Student: The target is a DUF2996 domain-containing protein from Anthocerotibacteraceae, and the binder is a 64-residue minibinder.

Target: MTAERPPKKVAPVVNLPEFLSSDLGPALTNAMQGAGARDLQLSLGNDNLKAEWDLGREDYTFILYFDEETVEGRKTLVSSRQGKGEISEMFMPPERGFVKVDSATMVELLMLKFTTTLSWLTKPVVAVKGTP

Starting binder: SRLDELEERLEEIREDPNGDIEEAREIFEELEEMVIRGDYPDQNEVNVLYVAAKQLLEELEEKQ

A model of the two together, with the target as the first chain:
Amino acid sequence: MTAERPPKKVAPVVNLPEFLSSDLGPALTNAMQGAGARDLQLSLGNDNLKAEWDLGREDYTFILYFDEETVEGRKTLVSSRQGKGEISEMFMPPERGFVKVDSATMVELLMLKFTTTLSWLTKPVVAVKGTP
Amino acid sequence: SRLDELEERLEEIREDPNGDIEEAREIFEELEEMVIRGDYPDQNEVNVLYVAAKQLLEELEEKQ
């Protein structure tokens, strides 16, 4: 008699390609464009998201791998500049496991990495419209 | 380590039904300074804990 009420969804955690194309990709594109990512090209693989920007100049690149082909599993971030100095690191290290695993959190962490830690993007500036 | 201490305090606040929002805010502000400084050896862990503290504050503010 009693139907089990579905929980409120925070993120689609069952289908990684759909999560990448419908949640993470669009949210990340919007955030990076607001942070000055010139010539941004975002590419989706079955288990990864690749971003390239400032092409022909700095040639910034990162690839976020979903190592277990799941949204909530281990993730590896590989980043480079001008095809040099590739850095591979664990993204969202499991030792700090109580943070939410959703697109908003991933975008916030990626933006912190590239605006504050690496300075490959600039913090977005809200334009003042209607200057007196 | 300081980061481990901050994480433990945050977890205690999260598990407490009457979690101390002012303590959570103090921890968040310390982490924010660490994020801005950007030279901590495990900066990715600092950044994760900063976001976790922010999420906890949002949860506590919703309970008011």

Where do they meet?

Tutor: Mainly at the target's helical residues P94 to R96 and T105 to T117, and the loop carrying F98, V99 and K100. Binder helix 1 lies against R96 and F98, while helix 3 runs across the site. Every structure and binding effect here comes from a model, not an experiment. Each variant is compared with the best design so far, the reference.

Student: What happens with binder substitutions L10V, V35N, Q43I and Q55N?

Tutor: The predicted effect is strongly negative. Originally, L10 packs against the target's F98, and Q55 hydrogen-bonds to T105 and the K100 backbone. Shorter side chains might not reach, but the variant cannot be placed reliably, so its contacts offer no explanation.

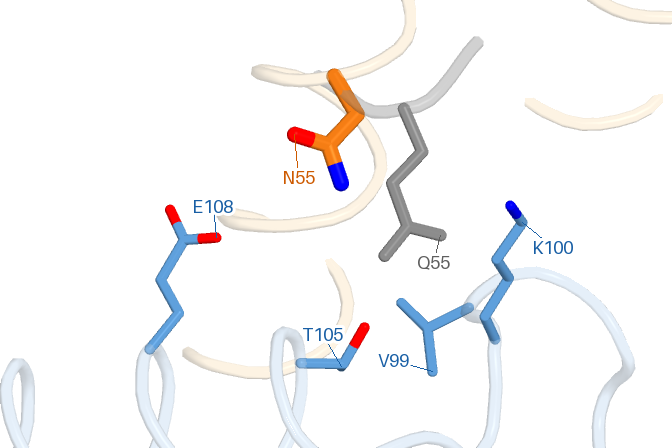
Q55N near V99, K100 and T105, with the old side chain gray, the new one orange and target residues blue. Dashes in these pictures mark polar contacts in a single prediction; the text counts only contacts that most of the models share.

Student: And E7N, E11V, Q43L and E59R?

Tutor: Predicted binding is essentially unchanged, so the reference stays. In helix 1, N7 gives up the salt bridge to the target's R96, and V11 leaves F98, while L43 gains packing against T117. Either those losses matter little or the gains offset them.

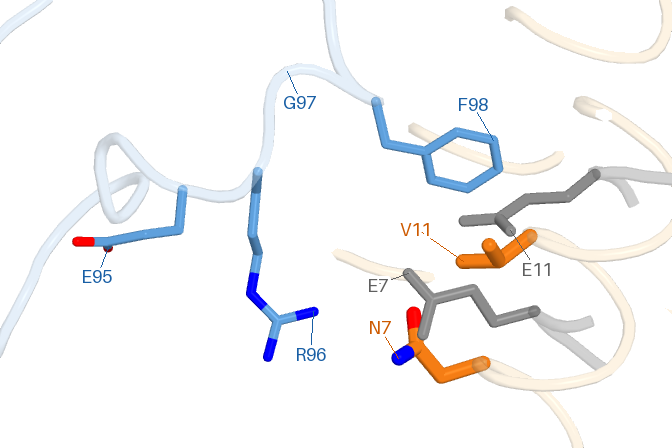
E7N and E11V beside target residues R96 and F98.

Student: What about G38N, P41E, E45Y and E62A?

Tutor: These are predicted to stabilize the complex, and the variant becomes the reference. Where glycine made no lasting contact, the binder's loop residue N38 hydrogen-bonds to the backbone of the target's T116 and T117. In helix 3, Y45 trades a salt bridge with R96 for packing and a hydrogen bond. E41 and A62 stay off the target. Positions 38 and 45 look responsible, though neither is changed alone.

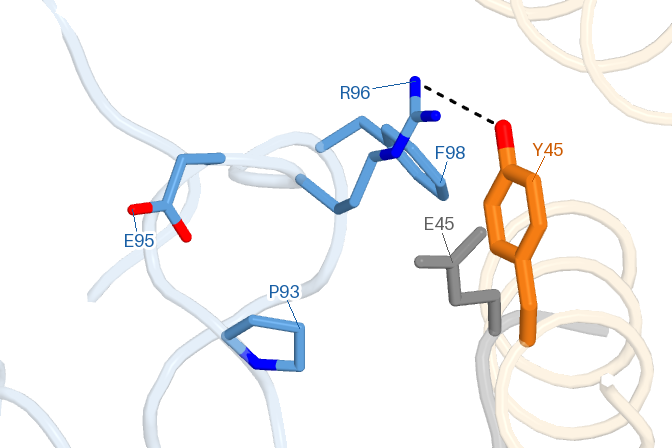
E45Y with target residues P93, E95 and R96.

Student: How do Y45D and Q55M fare?

Tutor: Predicted binding is sharply reduced. D45 forms a salt bridge with the target's R96 but brings negative charge near E95. M55 packs against A104, T105 and E108, yet cannot make glutamine's hydrogen bonds. The binder shifts, and N38 and N47 lose their bonds to T117. Repulsion and lost polar anchoring could both contribute.

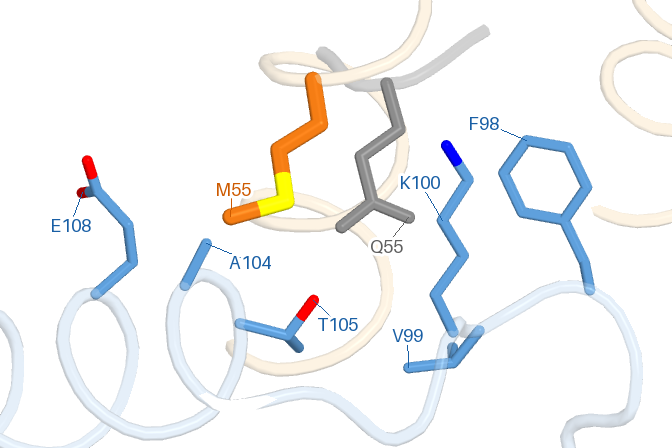
Q55M among target residues K100, A104, T105 and E108.

Student: Suppose we take D4E, E7A, L49V and Q55L.

Tutor: That variant is inferior by the score. E4 and A7 lose their salt bridges to the target's R96, and V49 only grazes F98. Like methionine, L55 replaces hydrogen bonds with packing; again the binder moves, and N38 comes away from T116 and T117. The repetition suggests Q55 helps hold helix 3 in register.

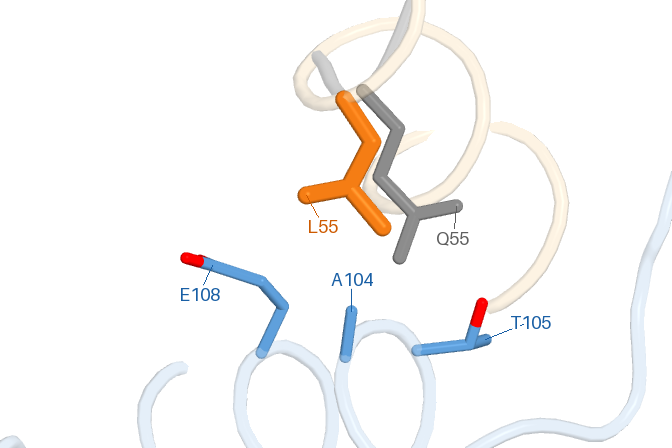
Q55L near A104, T105 and E108, with the old binder superimposed on the new pose.

Student: What do N44D and V48Y do?

Tutor: The predicted effect is positive, and both enter the reference. V48 packed against the target's L109; the larger Y48 reaches R96, F98 and V99, packing against them and hydrogen-bonding to their backbone. Tyrosine offers both a broad ring and a polar tip. D44 turns a hydrogen bond with K113 into a salt bridge and bonds to T117, although its former partner E89 is now a like charge. The two substitutions' shares cannot be separated.

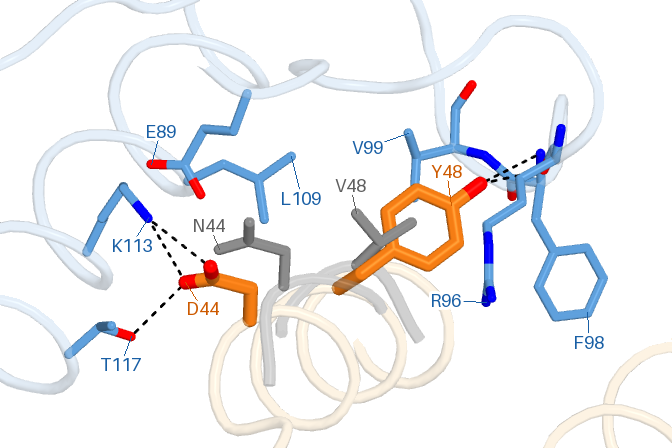
V48Y and N44D with target residues including R96, F98, V99, K113 and T117.

Student: How about R14K, N38Q, N47D and Q55S?

Tutor: They are predicted to destabilize the complex greatly. K14 packs against the target's F98, but Q38 loses the bond to the T116 backbone, bonding to T117 instead. D47 keeps its L112 packing without the T116 hydrogen bond, and S55 seems too short to reach K100 or T105. Polar anchors thus disappear at both ends of the site.

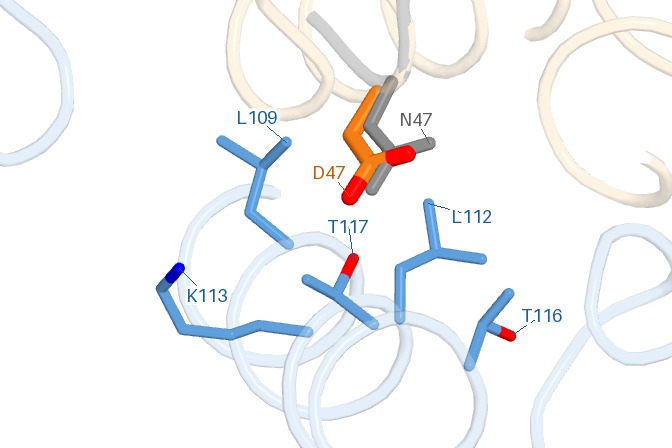
N47D near target residues L112, K113 and T116.

Student: And E11L, N47F, K54R and Q55Y?

Tutor: By the score, this is far inferior. L11 preserves packing with the target's F98, and R54 the salt bridge to E108. However, F47 exchanges the T116 hydrogen bond for K113 packing, and Y55 keeps the T105 bond but loses the one to the K100 backbone. Aromatic bulk apparently does not repay these losses.

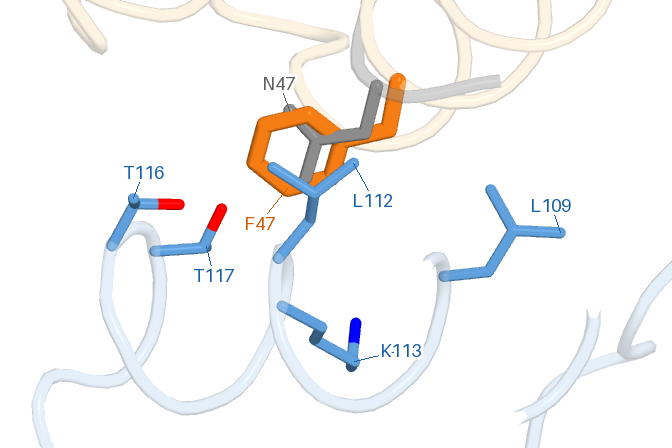
N47F beside target residues L112, K113 and T116.

Student: What comes of N38Q with K54Y?

Tutor: Predicted binding is greatly reduced. Y54 abandons the salt bridge to the target's E108 and merely brushes G130. Q38 moves its hydrogen bonding from T116 to T117, as does N47, while D44 loses its T117 bond. The missing charge pair, the rearranged network or both may be responsible.

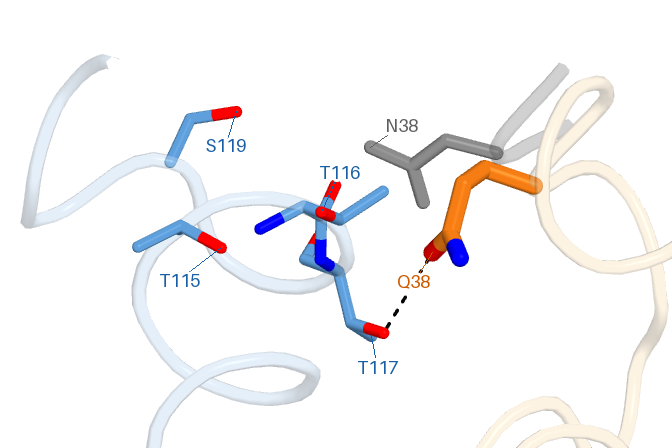
N38Q near target residues T115, T116 and T117.

Student: What about L10Y, N38Q, Y50K and K54R?

Tutor: The predicted effect is markedly negative. Y10 trades packing on the target's F98 for a bond to its backbone, K50 still lies against L112, and R54 still pairs with E108. The clearest loss is at Q38, which has no stable contact. Asparagine's shorter reach may suit the T116 backbone better.

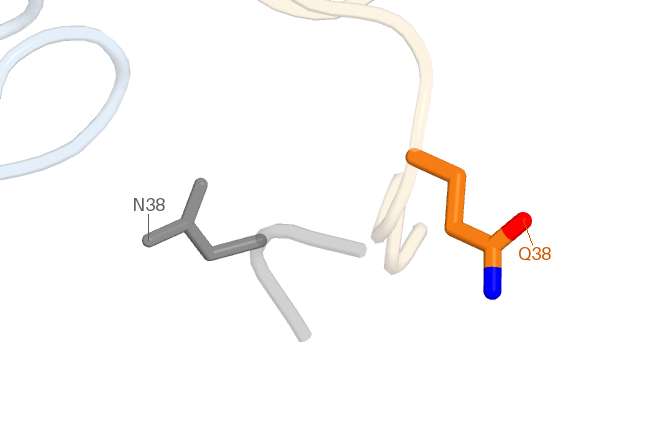
N38Q, with the old binder superimposed on the new pose and no target residue near enough to draw.

Student: How do E7Q, E11A, E15S and I21V turn out?

Tutor: Predicted binding is improved, making this the reference. Q7 replaces a salt bridge to the target's R96 with packing on R96 and G97, while the binder's D42 now pairs with R96. A11 leaves F98, and S15 and V21 remain off the interface. Y48 moves its backbone bond from F98 to G97 and adds M92 packing. Removing three glutamates may permit a better fit, but no single cause is isolated.

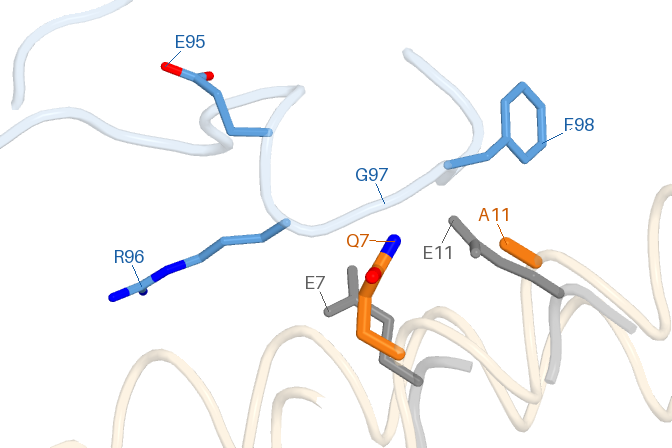
E7Q and E11A near target residues R96, G97 and F98.

Student: And R14L, I36L, D42V and Y50I?

Tutor: These are predicted to destabilize the complex substantially. V42 cannot form the salt bridge with the target's R96. L14 and I50 barely reach F98 and L112, which their longer predecessors packed against, and L36 loses a glancing contact with K123. Nonpolar side chains probably help little without reaching a partner.

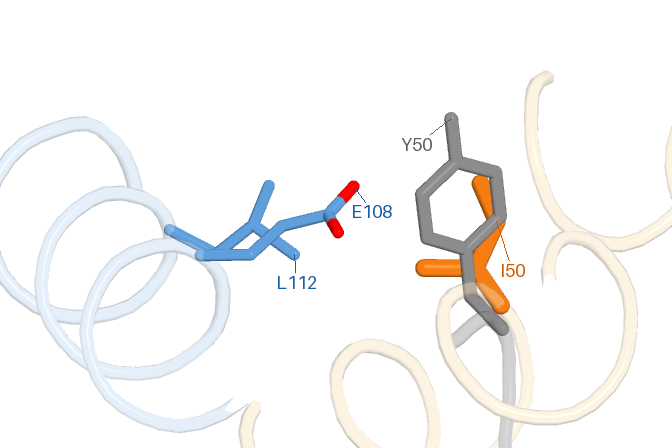
Y50I beside target residues E108 and L112.

Student: What follows from R14L, N47F, Y48I and Q55S?

Tutor: The variant is far inferior by the score. L14 retains packing with the target's F98, but helix 3 loses much of its hydrogen bonding: F47 to T116, I48 to the G97 backbone, and S55 to K100 and T105. I48 packs against R96 and L109, without tyrosine's reach to M92 and V99.

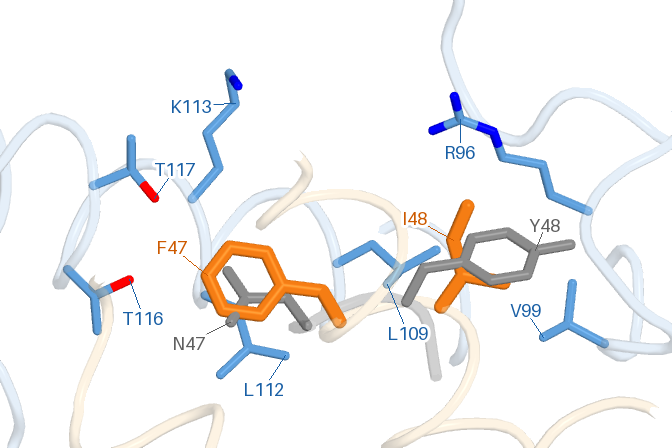
Y48I and N47F with target residues including R96, V99, L109, L112 and T116.

Student: How about V35L, D42F, D44E and N47Y?

Tutor: Predicted binding is heavily reduced. L35 and Y47 add packing around the target's L112, but Y47 loses the T116 bond and F42 the R96 salt bridge. E44 stays near the like-charged E89 while losing K113 and T117, which suggests that length matters here as well as charge.

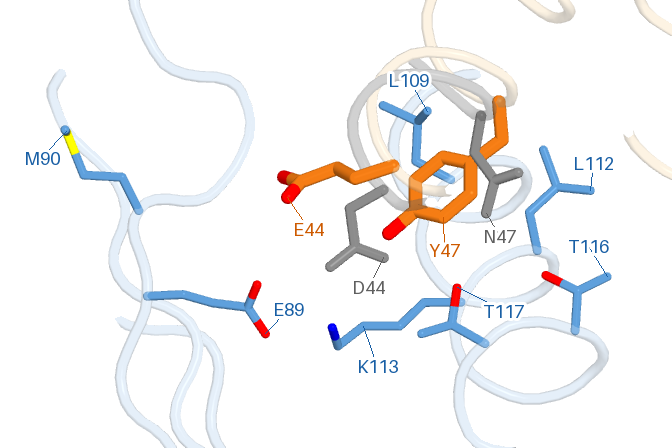
N47Y and D44E near target residues E89, L112, K113, T116 and T117.

Student: What do Q7S, R14V, N38Q and D42Y give?

Tutor: A large negative effect is predicted. S7 withdraws from the target's R96 and G97, V14 from F98, and Y42 from R96. Q38 touches T116 without bonding to its backbone. The binder shifts and Y48 loses some packing, plausibly because several supports go together.

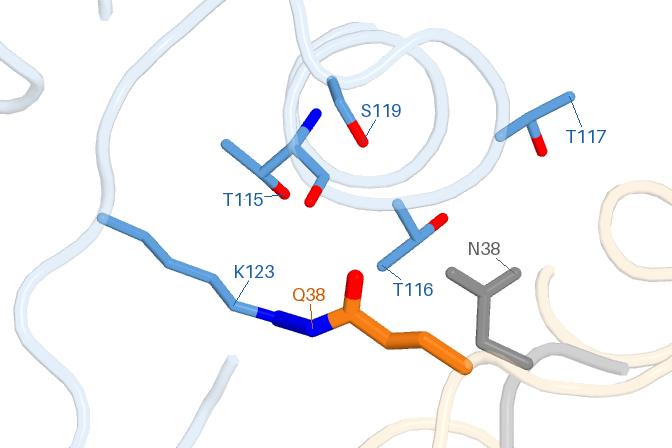
N38Q beside target residues T116, T117 and S119.

Student: And Q7R, R14L, V35A and L49F?

Tutor: They are predicted to destabilize the complex considerably. R7 leaves the target's R96 and G97 for F98, and F49 also packs there, while L14 only skims it. A35 loses faint contacts with L112 and T116. Meanwhile, D42 loses R96 and Y48 loses G97. Crowding around F98 may disrupt more useful interactions.

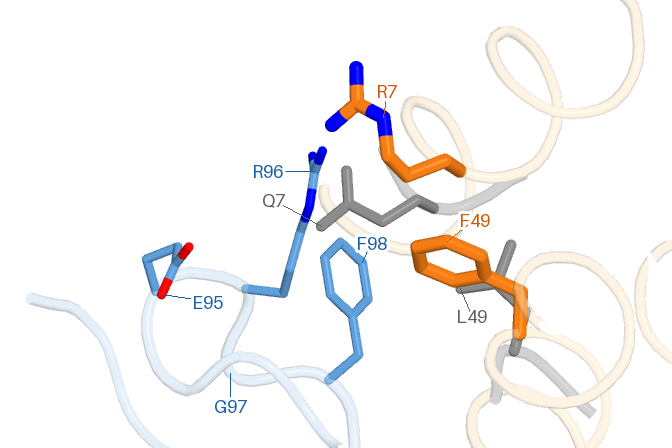
Q7R and L49F near target residues R96, G97 and F98.

Student: Which design comes out best, and what does this target want?

Tutor: The reference carrying E7Q, E11A, E15S, I21V, G38N, P41E, N44D, E45Y, V48Y and E62A. It is far superior to the start by the score, with a confidently predicted interface.

Final binder: SRLDELQERLAEIRSDPNGDVEEAREIFEELEEMVIRNDYEDQDYVNYLYVAAKQLLEELEAKQ

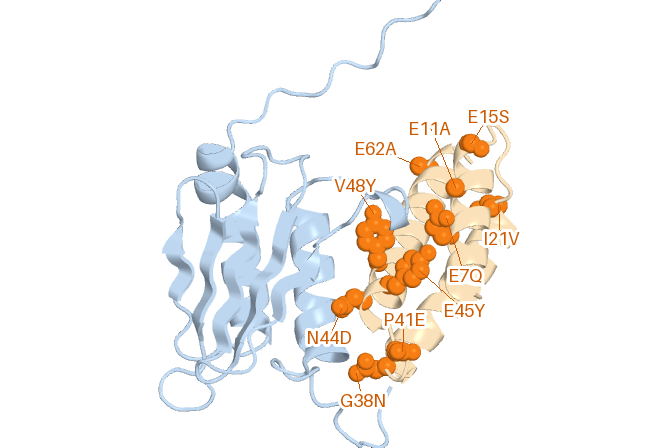
The final complex, with the target pale blue, the binder pale orange and side chains that differ from the start as orange spheres.

The predictions favor a packed center on binder helix 3, with polar anchors on either side. Tyrosine at 48 covers the target's M92, R96, G97 and V99 and bonds to the loop backbone. Y45 packs against R96, Y50 against L112, and V51 against E108 and L109.

On one side, they favor short polar residues: N38 and N47 bonding to the target's T116, and D44 engaging K113 and T117. On the other, Q55 bonds to K100 and T105, and K54 pairs with E108. The binder's D42 meets R96 with an opposite charge, while Q7 and R14 rest along R96 to F98.

They disfavor lengthening 38 or 44, placing aromatics at 47, removing the charge at 42 or 54, and replacing R14, Y50 or Q55. Because these substitutions come in groups, each preference is an inference, but trading a well-placed hydrogen bond or salt bridge for bulk repeatedly accompanies weaker predicted binding.